The starting design is a 121-residue nanobody set against a largely helical face of RelE, an addiction module toxin from Pandoraea.

Target sequence: MPVARNRATETGQERIRIFVTRKFAGDARNAGIANDQLYKVAREWASRGVGGNPLGAGVVKARLRNGDFRALFLEKEEIWIIFAYLFDKQDEKNVGPKTLTGFKKLAKDFKNLPAKAFEEMLRSGALVEICKND

Starting nanobody, numbered sequentially: DVQLQESGGGSVQAGGSLTLSCTASGLVIKIEYEGWYRQAPGKERELIATILGGGRTYYKDSVQGRFIITRDNTGDNTKSTVTLQMNRLKPEDTAVYYCNTISLGLFYSTWGQGTRVTVSS

The two are predicted to dock like this:
Amino acid sequence: MPVARNRATETGQERIRIFVTRKFAGDARNAGIANDQLYKVAREWASRGVGGNPLGAGVVKARLRNGDFRALFLEKEEIWIIFAYLFDKQDEKNVGPKTLTGFKKLAKDFKNLPAKAFEEMLRSGALVEICKND
Amino acid sequence: DVQLQESGGGSVQAGGSLTLSCTASGLVIKIEYEGWYRQAPGKERELIATILGGGRTYYKDSVQGRFIITRDNTGDNTKSTVTLQMNRLKPEDTAVYYCNTISLGLFYSTWGQGTRVTVSS
Repeated sequence: MPVARNRATETGQERIRIFVTRKFAGDARNAGIANDQLYKVAREWASRGVGGNPLGAGVVKARLRNGDFRALFLEKEEIWIIFAYLFDKQDEKNVGPKTLTGFKKLAKDFKNLPAKAFEEMLRSGALVEICKND
Repeated sequence: DVQLQESGGGSVQAGGSLTLSCTASGLVIKIEYEGWYRQAPGKERELIATILGGGRTYYKDSVQGRFIITRDNTGDNTKSTVTLQMNRLKPEDTAVYYCNTISLGLFYSTWGQGTRVTVSS
């Protein structure tokens, strides 16, 4: 199980593209979570298969800010990571079964989006790419 | 939860018009994407018209100028109705039409059940 991402470490690390939704960016800012941490978490998952808990359908849960927060991110083609949902672990409710089902459905639809639809989300700012030095 | 209701399909002769509707209800204020797709028998589902949260629209070349996508958020903002006005219909427009609604901020994606459009020559 920890071996799944070695291929990305060796060849594809510079090709990893990381995105946040507009809402996630605001929530992360309010939680004091900088892009550097998002980049590190996404990169460790993509390259080494660590720091994330796969929940199925390309949905992965990861810890942020020393474990005070959790993020759900979607992965596409093993090199695109899209951070979409942030929650405070102190809230009593984790991702419930109904909510997780919804996340999985979104992840499947994201994987199957026509390229033009994805391009429109980027152009409109519904998704924002984050870079290594951000 | 967001619930999605499609209507407006049916049969029409070539040259005619139909209006499809897709109503999203629930927490709909944060919709970033609504799209109309179609799937003809034996073909892949294709995106034909898109409207984003800010109102920008896009059309596949085969429907540009004939189809018009609009969104109506009138009222209490708990409903969003997207319509696809289809004019000068051709037999090759025959397909099952689906709407898809995505909210990244509310973290959901919903598809309609599909509505059949048949255009006879």

The binder's CDR3 lies along a hydrophobic stretch that includes target Phe103, Leu106 and Leu113, with CDR1 against Ala117 and Met121 and CDR2 against Glu120. Every structure and outcome here is computed, and none is measured. Each round makes replacements in the parent, the best binder so far.

## Round 1: S109Y and T110W

Binder Ser109 touches target Leu106 and hydrogen-bonds to Asp109, while binder Thr110 grazes Lys105. Do S109Y and T110W together hold the target more firmly than the parent does?

Prediction: No, far less firmly. No reliable pose emerges. The rings may crowd the helix, but neither can be blamed alone.

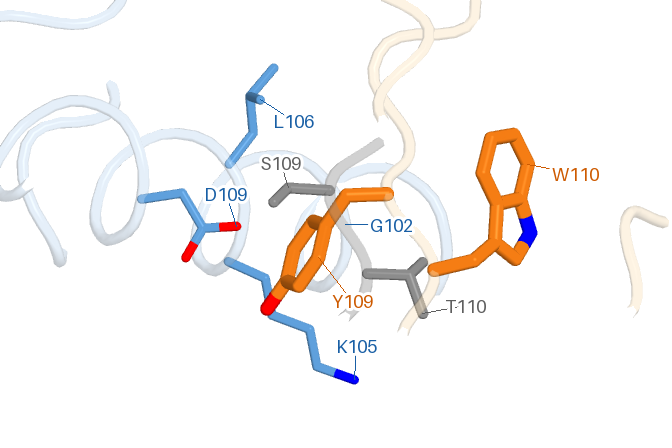
S109Y and T110W near target Lys105, Leu106 and Asp109, with old side chains gray, new ones orange and target residues blue. These views use one predicted model apiece and draw its polar contacts as dashes; the text goes by what most predictions agree on, which may be fewer bonds.

## Round 2: G53R

Binder Gly53, in CDR2, has no steady contact with the target. Is G53R a gain-of-affinity replacement?

Prediction: No, it reduces affinity. Arginine finds no steady partner either, so contacts do not explain the loss.

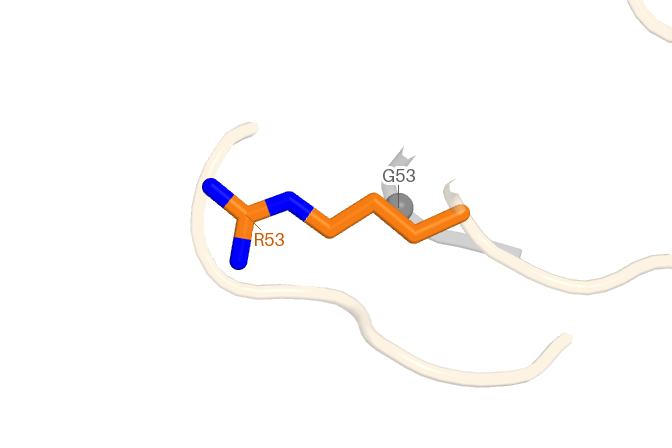
G53R, with no target residue close enough to draw.

## Round 3: Y33K

Binder Tyr33 rests on target Ala117 and Met121. Say we engineer in Y33K: gain, loss or no real change?

Prediction: A large loss. The binder has no convincing placement, probably because this nonpolar patch suits a broad ring and not a charge.

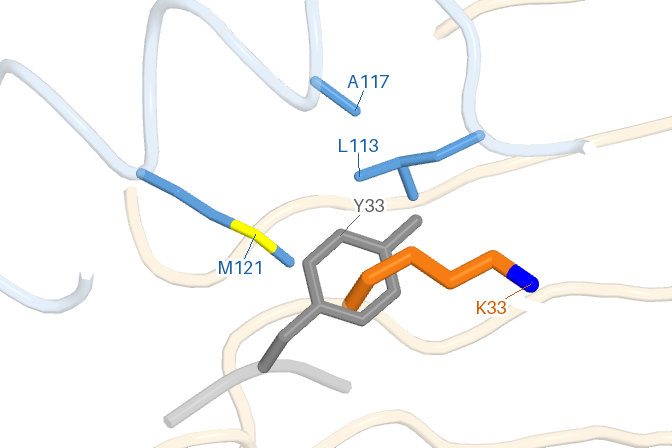
Y33K beside target Leu113, Ala117 and Met121.

## Round 4: Y108R

Binder Tyr108 only brushes target Leu106. Before Y108R goes on the order sheet, does it hurt binding?

Prediction: No, it helps, and Y108R is carried forward. Arginine lightly touches target Gly102 and Leu106, while binder Lys30 comes near the like-charged target Arg22. Neither change accounts for the gain.

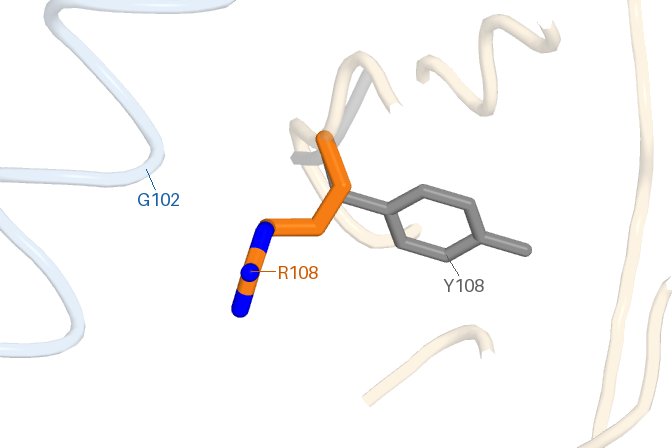
Y108R beside target Gly102.

## Round 5: L104I

Binder Leu104 nestles against target Ala126 and Leu127. With L104I, is the complex more or less stable?

Prediction: Less stable. Isoleucine meets target Thr21, Phe110 and Met121 instead. Branching nearer the backbone seems to fit this site less well.

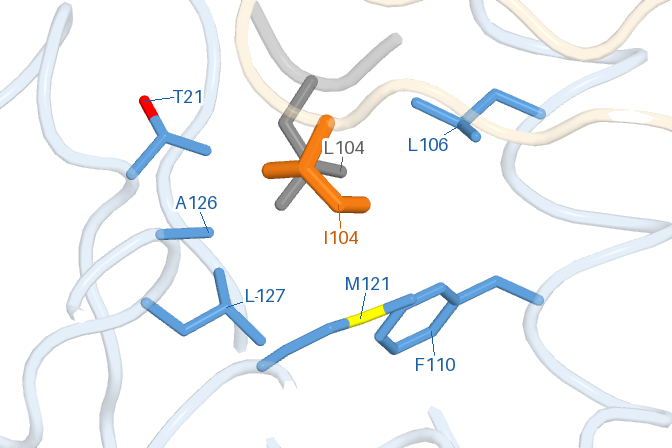
L104I among target Thr21, Phe110, Met121, Ala126 and Leu127.

## Round 6: I102E

Binder Ile102 leans on target Leu113. True or false: I102E boosts affinity.

Prediction: False; affinity falls sharply. The pose becomes uncertain, likely because a carboxylate gives up water here and gets only hydrocarbon in return.

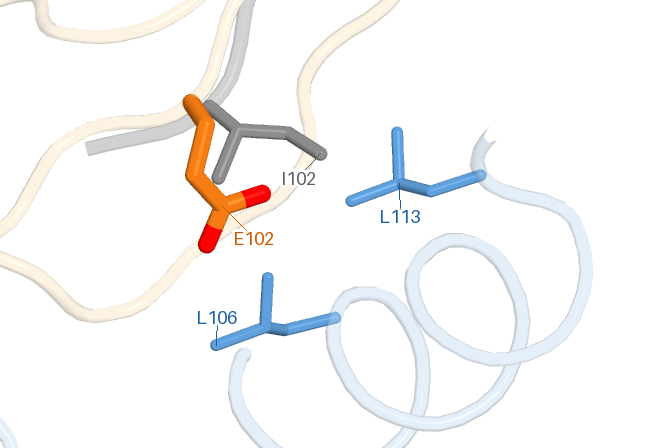
I102E, laid onto the parent's pose, near target Leu106 and Leu113.

## Round 7: E32F

Binder Glu32 lies against target Met121 and Ala126. Does E32F leave the target more firmly bound?

Prediction: No, much less firmly. No dependable pose is found. Despite the nonpolar neighbors, there may be too little room for a ring.

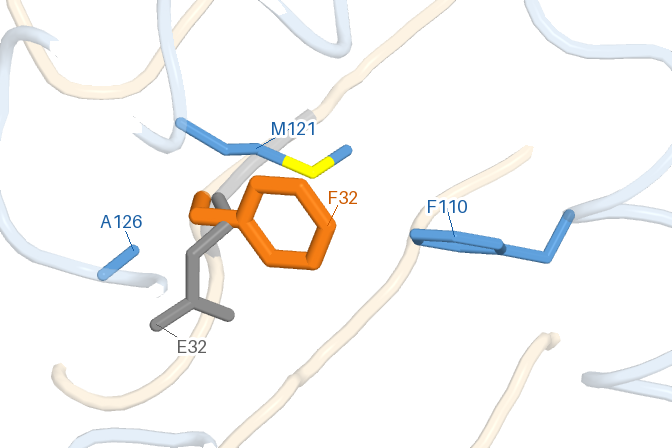
E32F near target Phe110, Met121 and Ala126.

## Round 8: Y33I

In this parent, binder Tyr33 covers target Leu113, Pro114 and Ala117. Does Y33I count as a gain in affinity?

Prediction: No, affinity drops. Isoleucine touches target Leu113 and Met121, and binder Tyr58 picks up Pro114. Taken with Y33K, this suggests that the ring's shape matters beyond being hydrophobic.

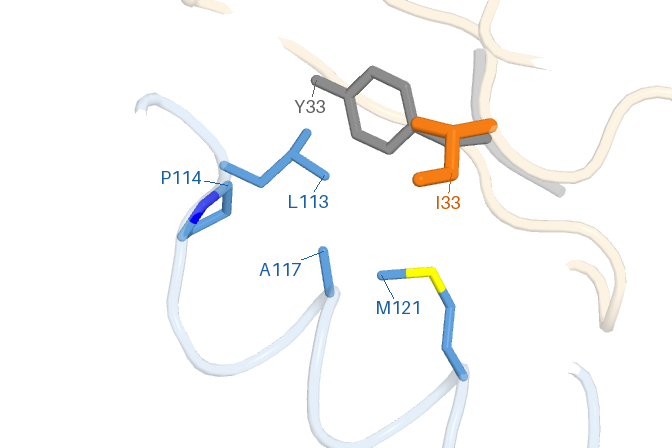
Y33I with target Leu113, Pro114, Ala117 and Met121.

## Round 9: S109D

Binder Ser109 still sits on target Leu106 and hydrogen-bonds to Asp109. Suppose we build S109D: gain, loss or no change?

Prediction: A heavy loss. No credible pose remains. Aspartate presumably repels target Asp109, where serine's small hydroxyl can donate a hydrogen bond.

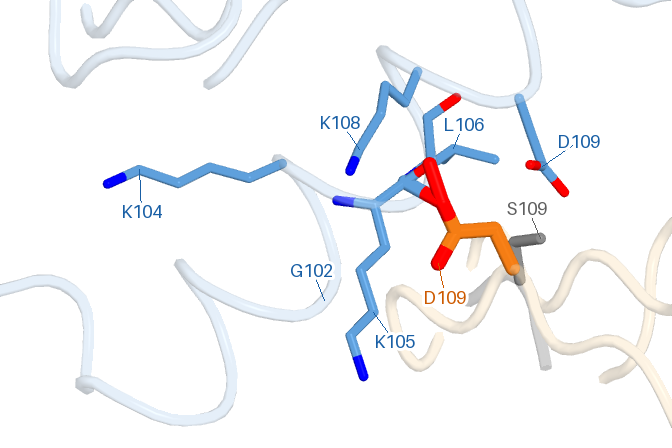
S109D near target Lys105, Leu106 and Asp109.

## Round 10: F107L

Binder Phe107 contacts target Ala84 and Phe103. Before we order F107L, does it harm binding?

Prediction: No, binding improves, and F107L joins the parent. Leucine keeps both contacts and adds target Tyr85 and Leu106. The smaller side chain probably settles more easily between strand and helix.

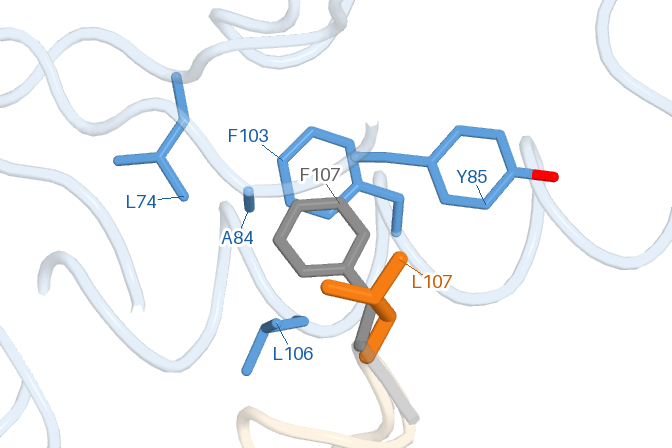
F107L among target Ala84, Tyr85, Phe103 and Leu106.

## Round 11: R56K and R108P

Binder Arg56 forms a salt bridge with target Glu120, close to the like-charged Arg123, and binder Arg108 rests on Gly102. Do R56K and R108P make the complex more or less stable?

Prediction: Much less stable. Lysine loses the bridge but stays near target Arg123. Proline adds target Phe103 and Leu106, yet binder Tyr33 loses Pro114 and Ala117, and binder Leu107 loses Ala84. The missing bridge, a distorted CDR3 or both could be responsible.

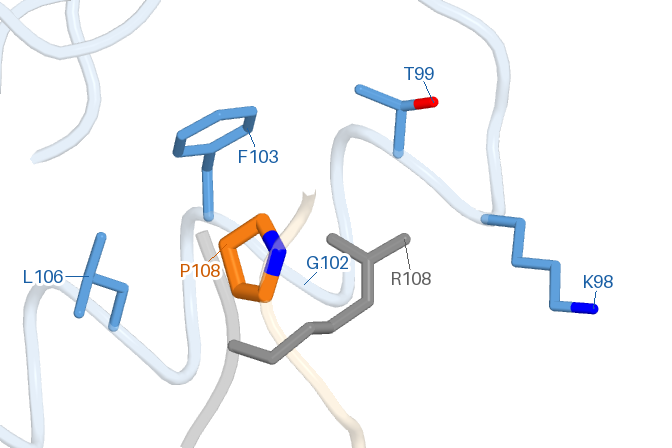
R108P near target Gly102, Phe103 and Leu106.

## Round 12: E32D and L52F

Binder Glu32 touches target Met121 and Ala126, and binder Leu52 touches Ala117 and Glu120. True or false: E32D with L52F raises affinity.

Prediction: True, and both are kept. Aspartate only skims target Arg22 and Ala126, while phenylalanine retains leucine's partners and binder Arg56 now packs against Glu120. The ring may cover the helix better, but the two replacements cannot be credited separately.

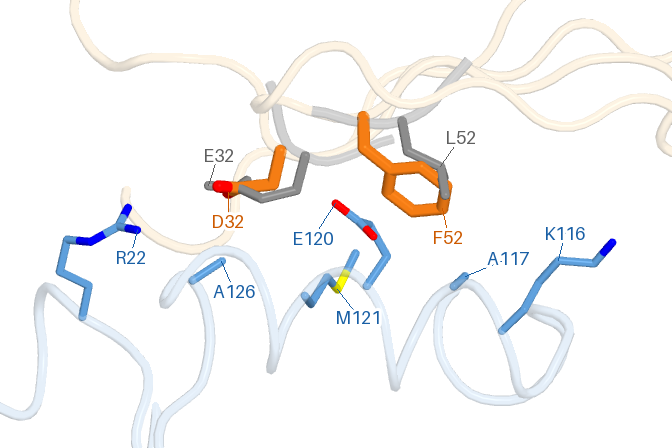
E32D and L52F with target Arg22, Ala117, Glu120, Met121 and Ala126.

## Round 13: Y58I

Binder Tyr58 lies along target Lys116. Is the target held more firmly after Y58I?

Prediction: No, about as firmly, so Tyr58 stays. Isoleucine makes the same contact, which apparently needs no ring.

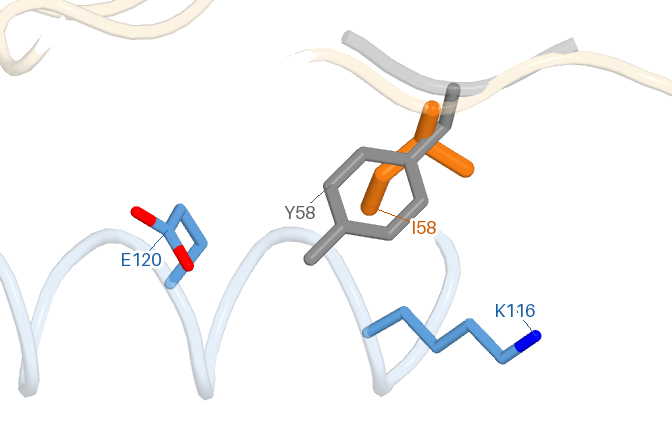
Y58I near target Lys116 and Glu120.

## Round 14: G105D

Binder Gly105 barely reaches target Lys23. Is G105D an affinity-gaining replacement?

Prediction: No, affinity is essentially unchanged, and glycine stays. The new aspartate touches target Lys23, and both it and binder Asp32 form salt bridges with Arg22. The cost of shedding water may cancel their benefit.

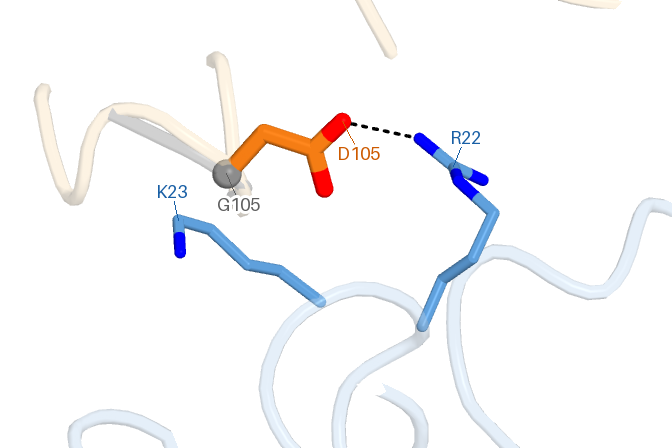
G105D beside target Arg22 and Lys23.

## Round 15: G53R

Binder Gly53 has no lasting target contact in the current parent. Say we introduce G53R here: gain, loss or no change?

Prediction: A loss. Arginine now approaches target Arg22. Repulsion may contribute, but round 2 shows a loss without that encounter, so the loop may simply prefer glycine.

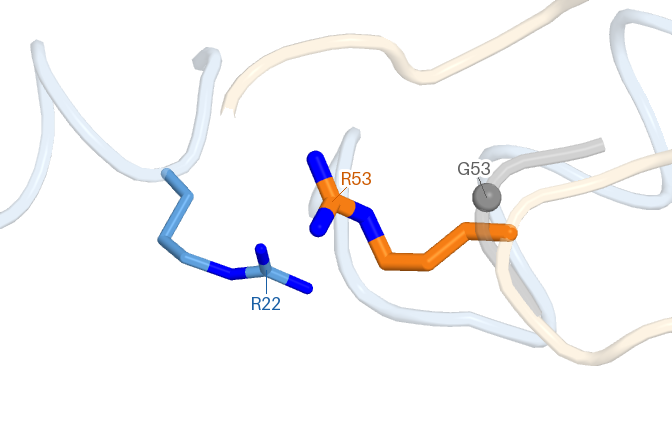
G53R near target Arg22.

## Round 16: G54N

Binder Gly54 also lacks a steady target contact. Before G54N is ordered, does it hurt binding?

Prediction: No, it is essentially neutral, and is not kept. Asparagine hydrogen-bonds to target Glu120 and touches Ser124, perhaps only trading away similar bonds to water.

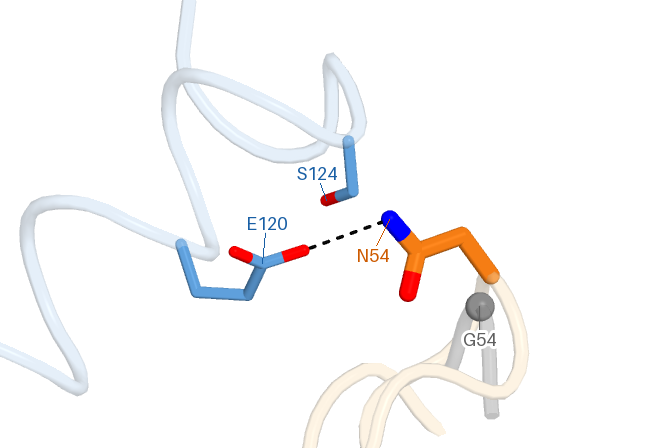
G54N beside target Glu120 and Ser124.

## Round 17: F52N

Binder Phe52 presses on target Ala117 and Glu120. Does F52N make the complex more or less stable?

Prediction: Less stable. Asparagine hydrogen-bonds to target Glu120, including its backbone, and touches Ser124, but gives up Ala117. Binder Ile102 also slips off target Leu106 and Leu113. The polar bonds seem a poor exchange for the ring's packing.

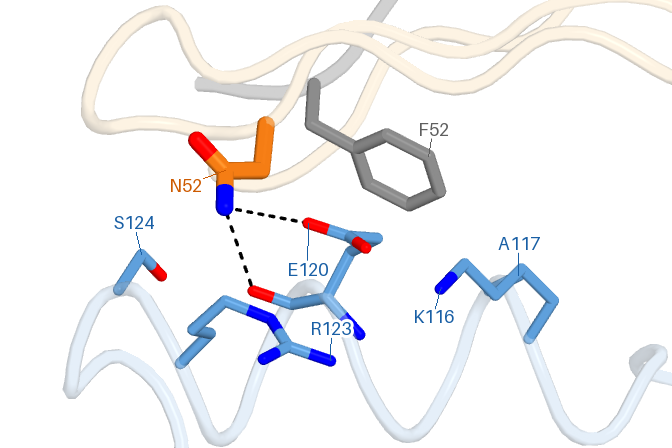
F52N near target Ala117, Glu120 and Ser124.

## Round 18: F52A

Binder Phe52 in the parent spans target Ala117 and Glu120. True or false: F52A increases affinity.

Prediction: False; affinity falls steeply. Alanine reaches only target Glu120, and binder Ile102 again leaves Leu113. With neither the ring's bulk nor asparagine's hydrogen bonds, it probably has little to offer.

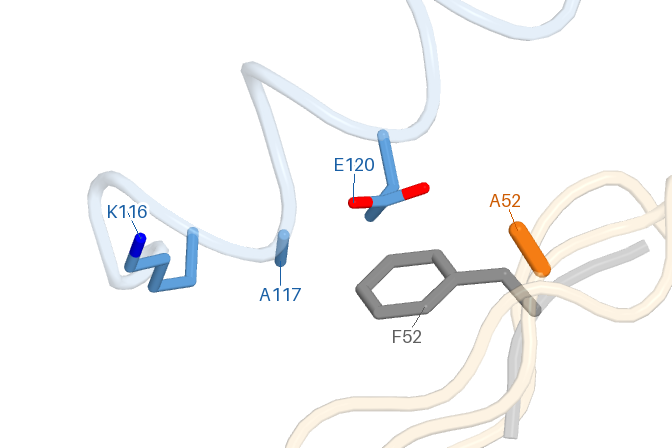
F52A near target Lys116, Ala117 and Glu120.

## What this target wants

The best design comes from round 12 and carries E32D, L52F, F107L and Y108R. Its modelled interface is confident, and it is predicted to bind far better than the start.

Final sequence: DVQLQESGGGSVQAGGSLTLSCTASGLVIKIDYEGWYRQAPGKERELIATIFGGGRTYYKDSVQGRFIITRDNTGDNTKSTVTLQMNRLKPEDTAVYYCNTISLGLLRSTWGQGTRVTVSS

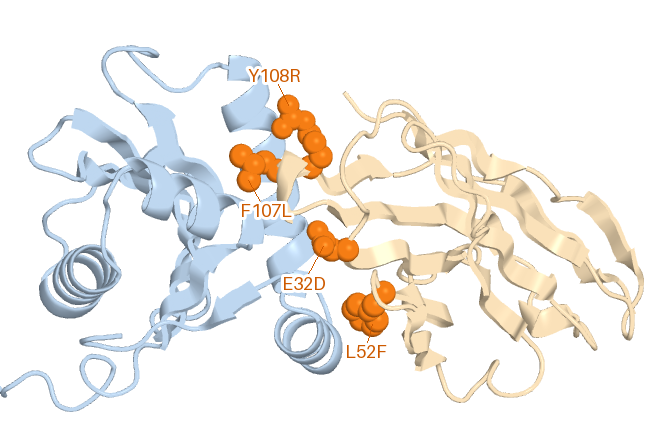
The final complex, with the target pale blue, the binder pale orange and side chains that differ from the start as orange spheres.

The predictions favor an aliphatic core in the binder's CDR3: Ile102 on target Leu106 and Leu113, Leu104 reaching Thr21, Ala126 and Leu127, and Leu107 against Ala84, Tyr85 and Phe103. Shape counts, since leucine beats isoleucine at 104 and phenylalanine at 107. Beside this core, they favor aromatic rings at binder positions 33 and 52, both covering target Ala117.

The favored design also keeps its polar anchors. Binder Ser109 and Trp111 hydrogen-bond to target Asp109, and binder Arg56 pairs with Glu120, although Trp111 and Arg56 are never tested alone. Arginine is preferred to tyrosine at binder position 108, for unclear reasons.

The predictions argue against lysine at binder position 33, acids at 102 or 109, phenylalanine at 32, arginine at 53 and small side chains at 52. Binder positions 54, 58 and 105 tolerate the replacements tried, but the added hydrogen bond and salt bridges bring no predicted gain. This target appears to reward well-fitted nonpolar packing more than extra polar contacts.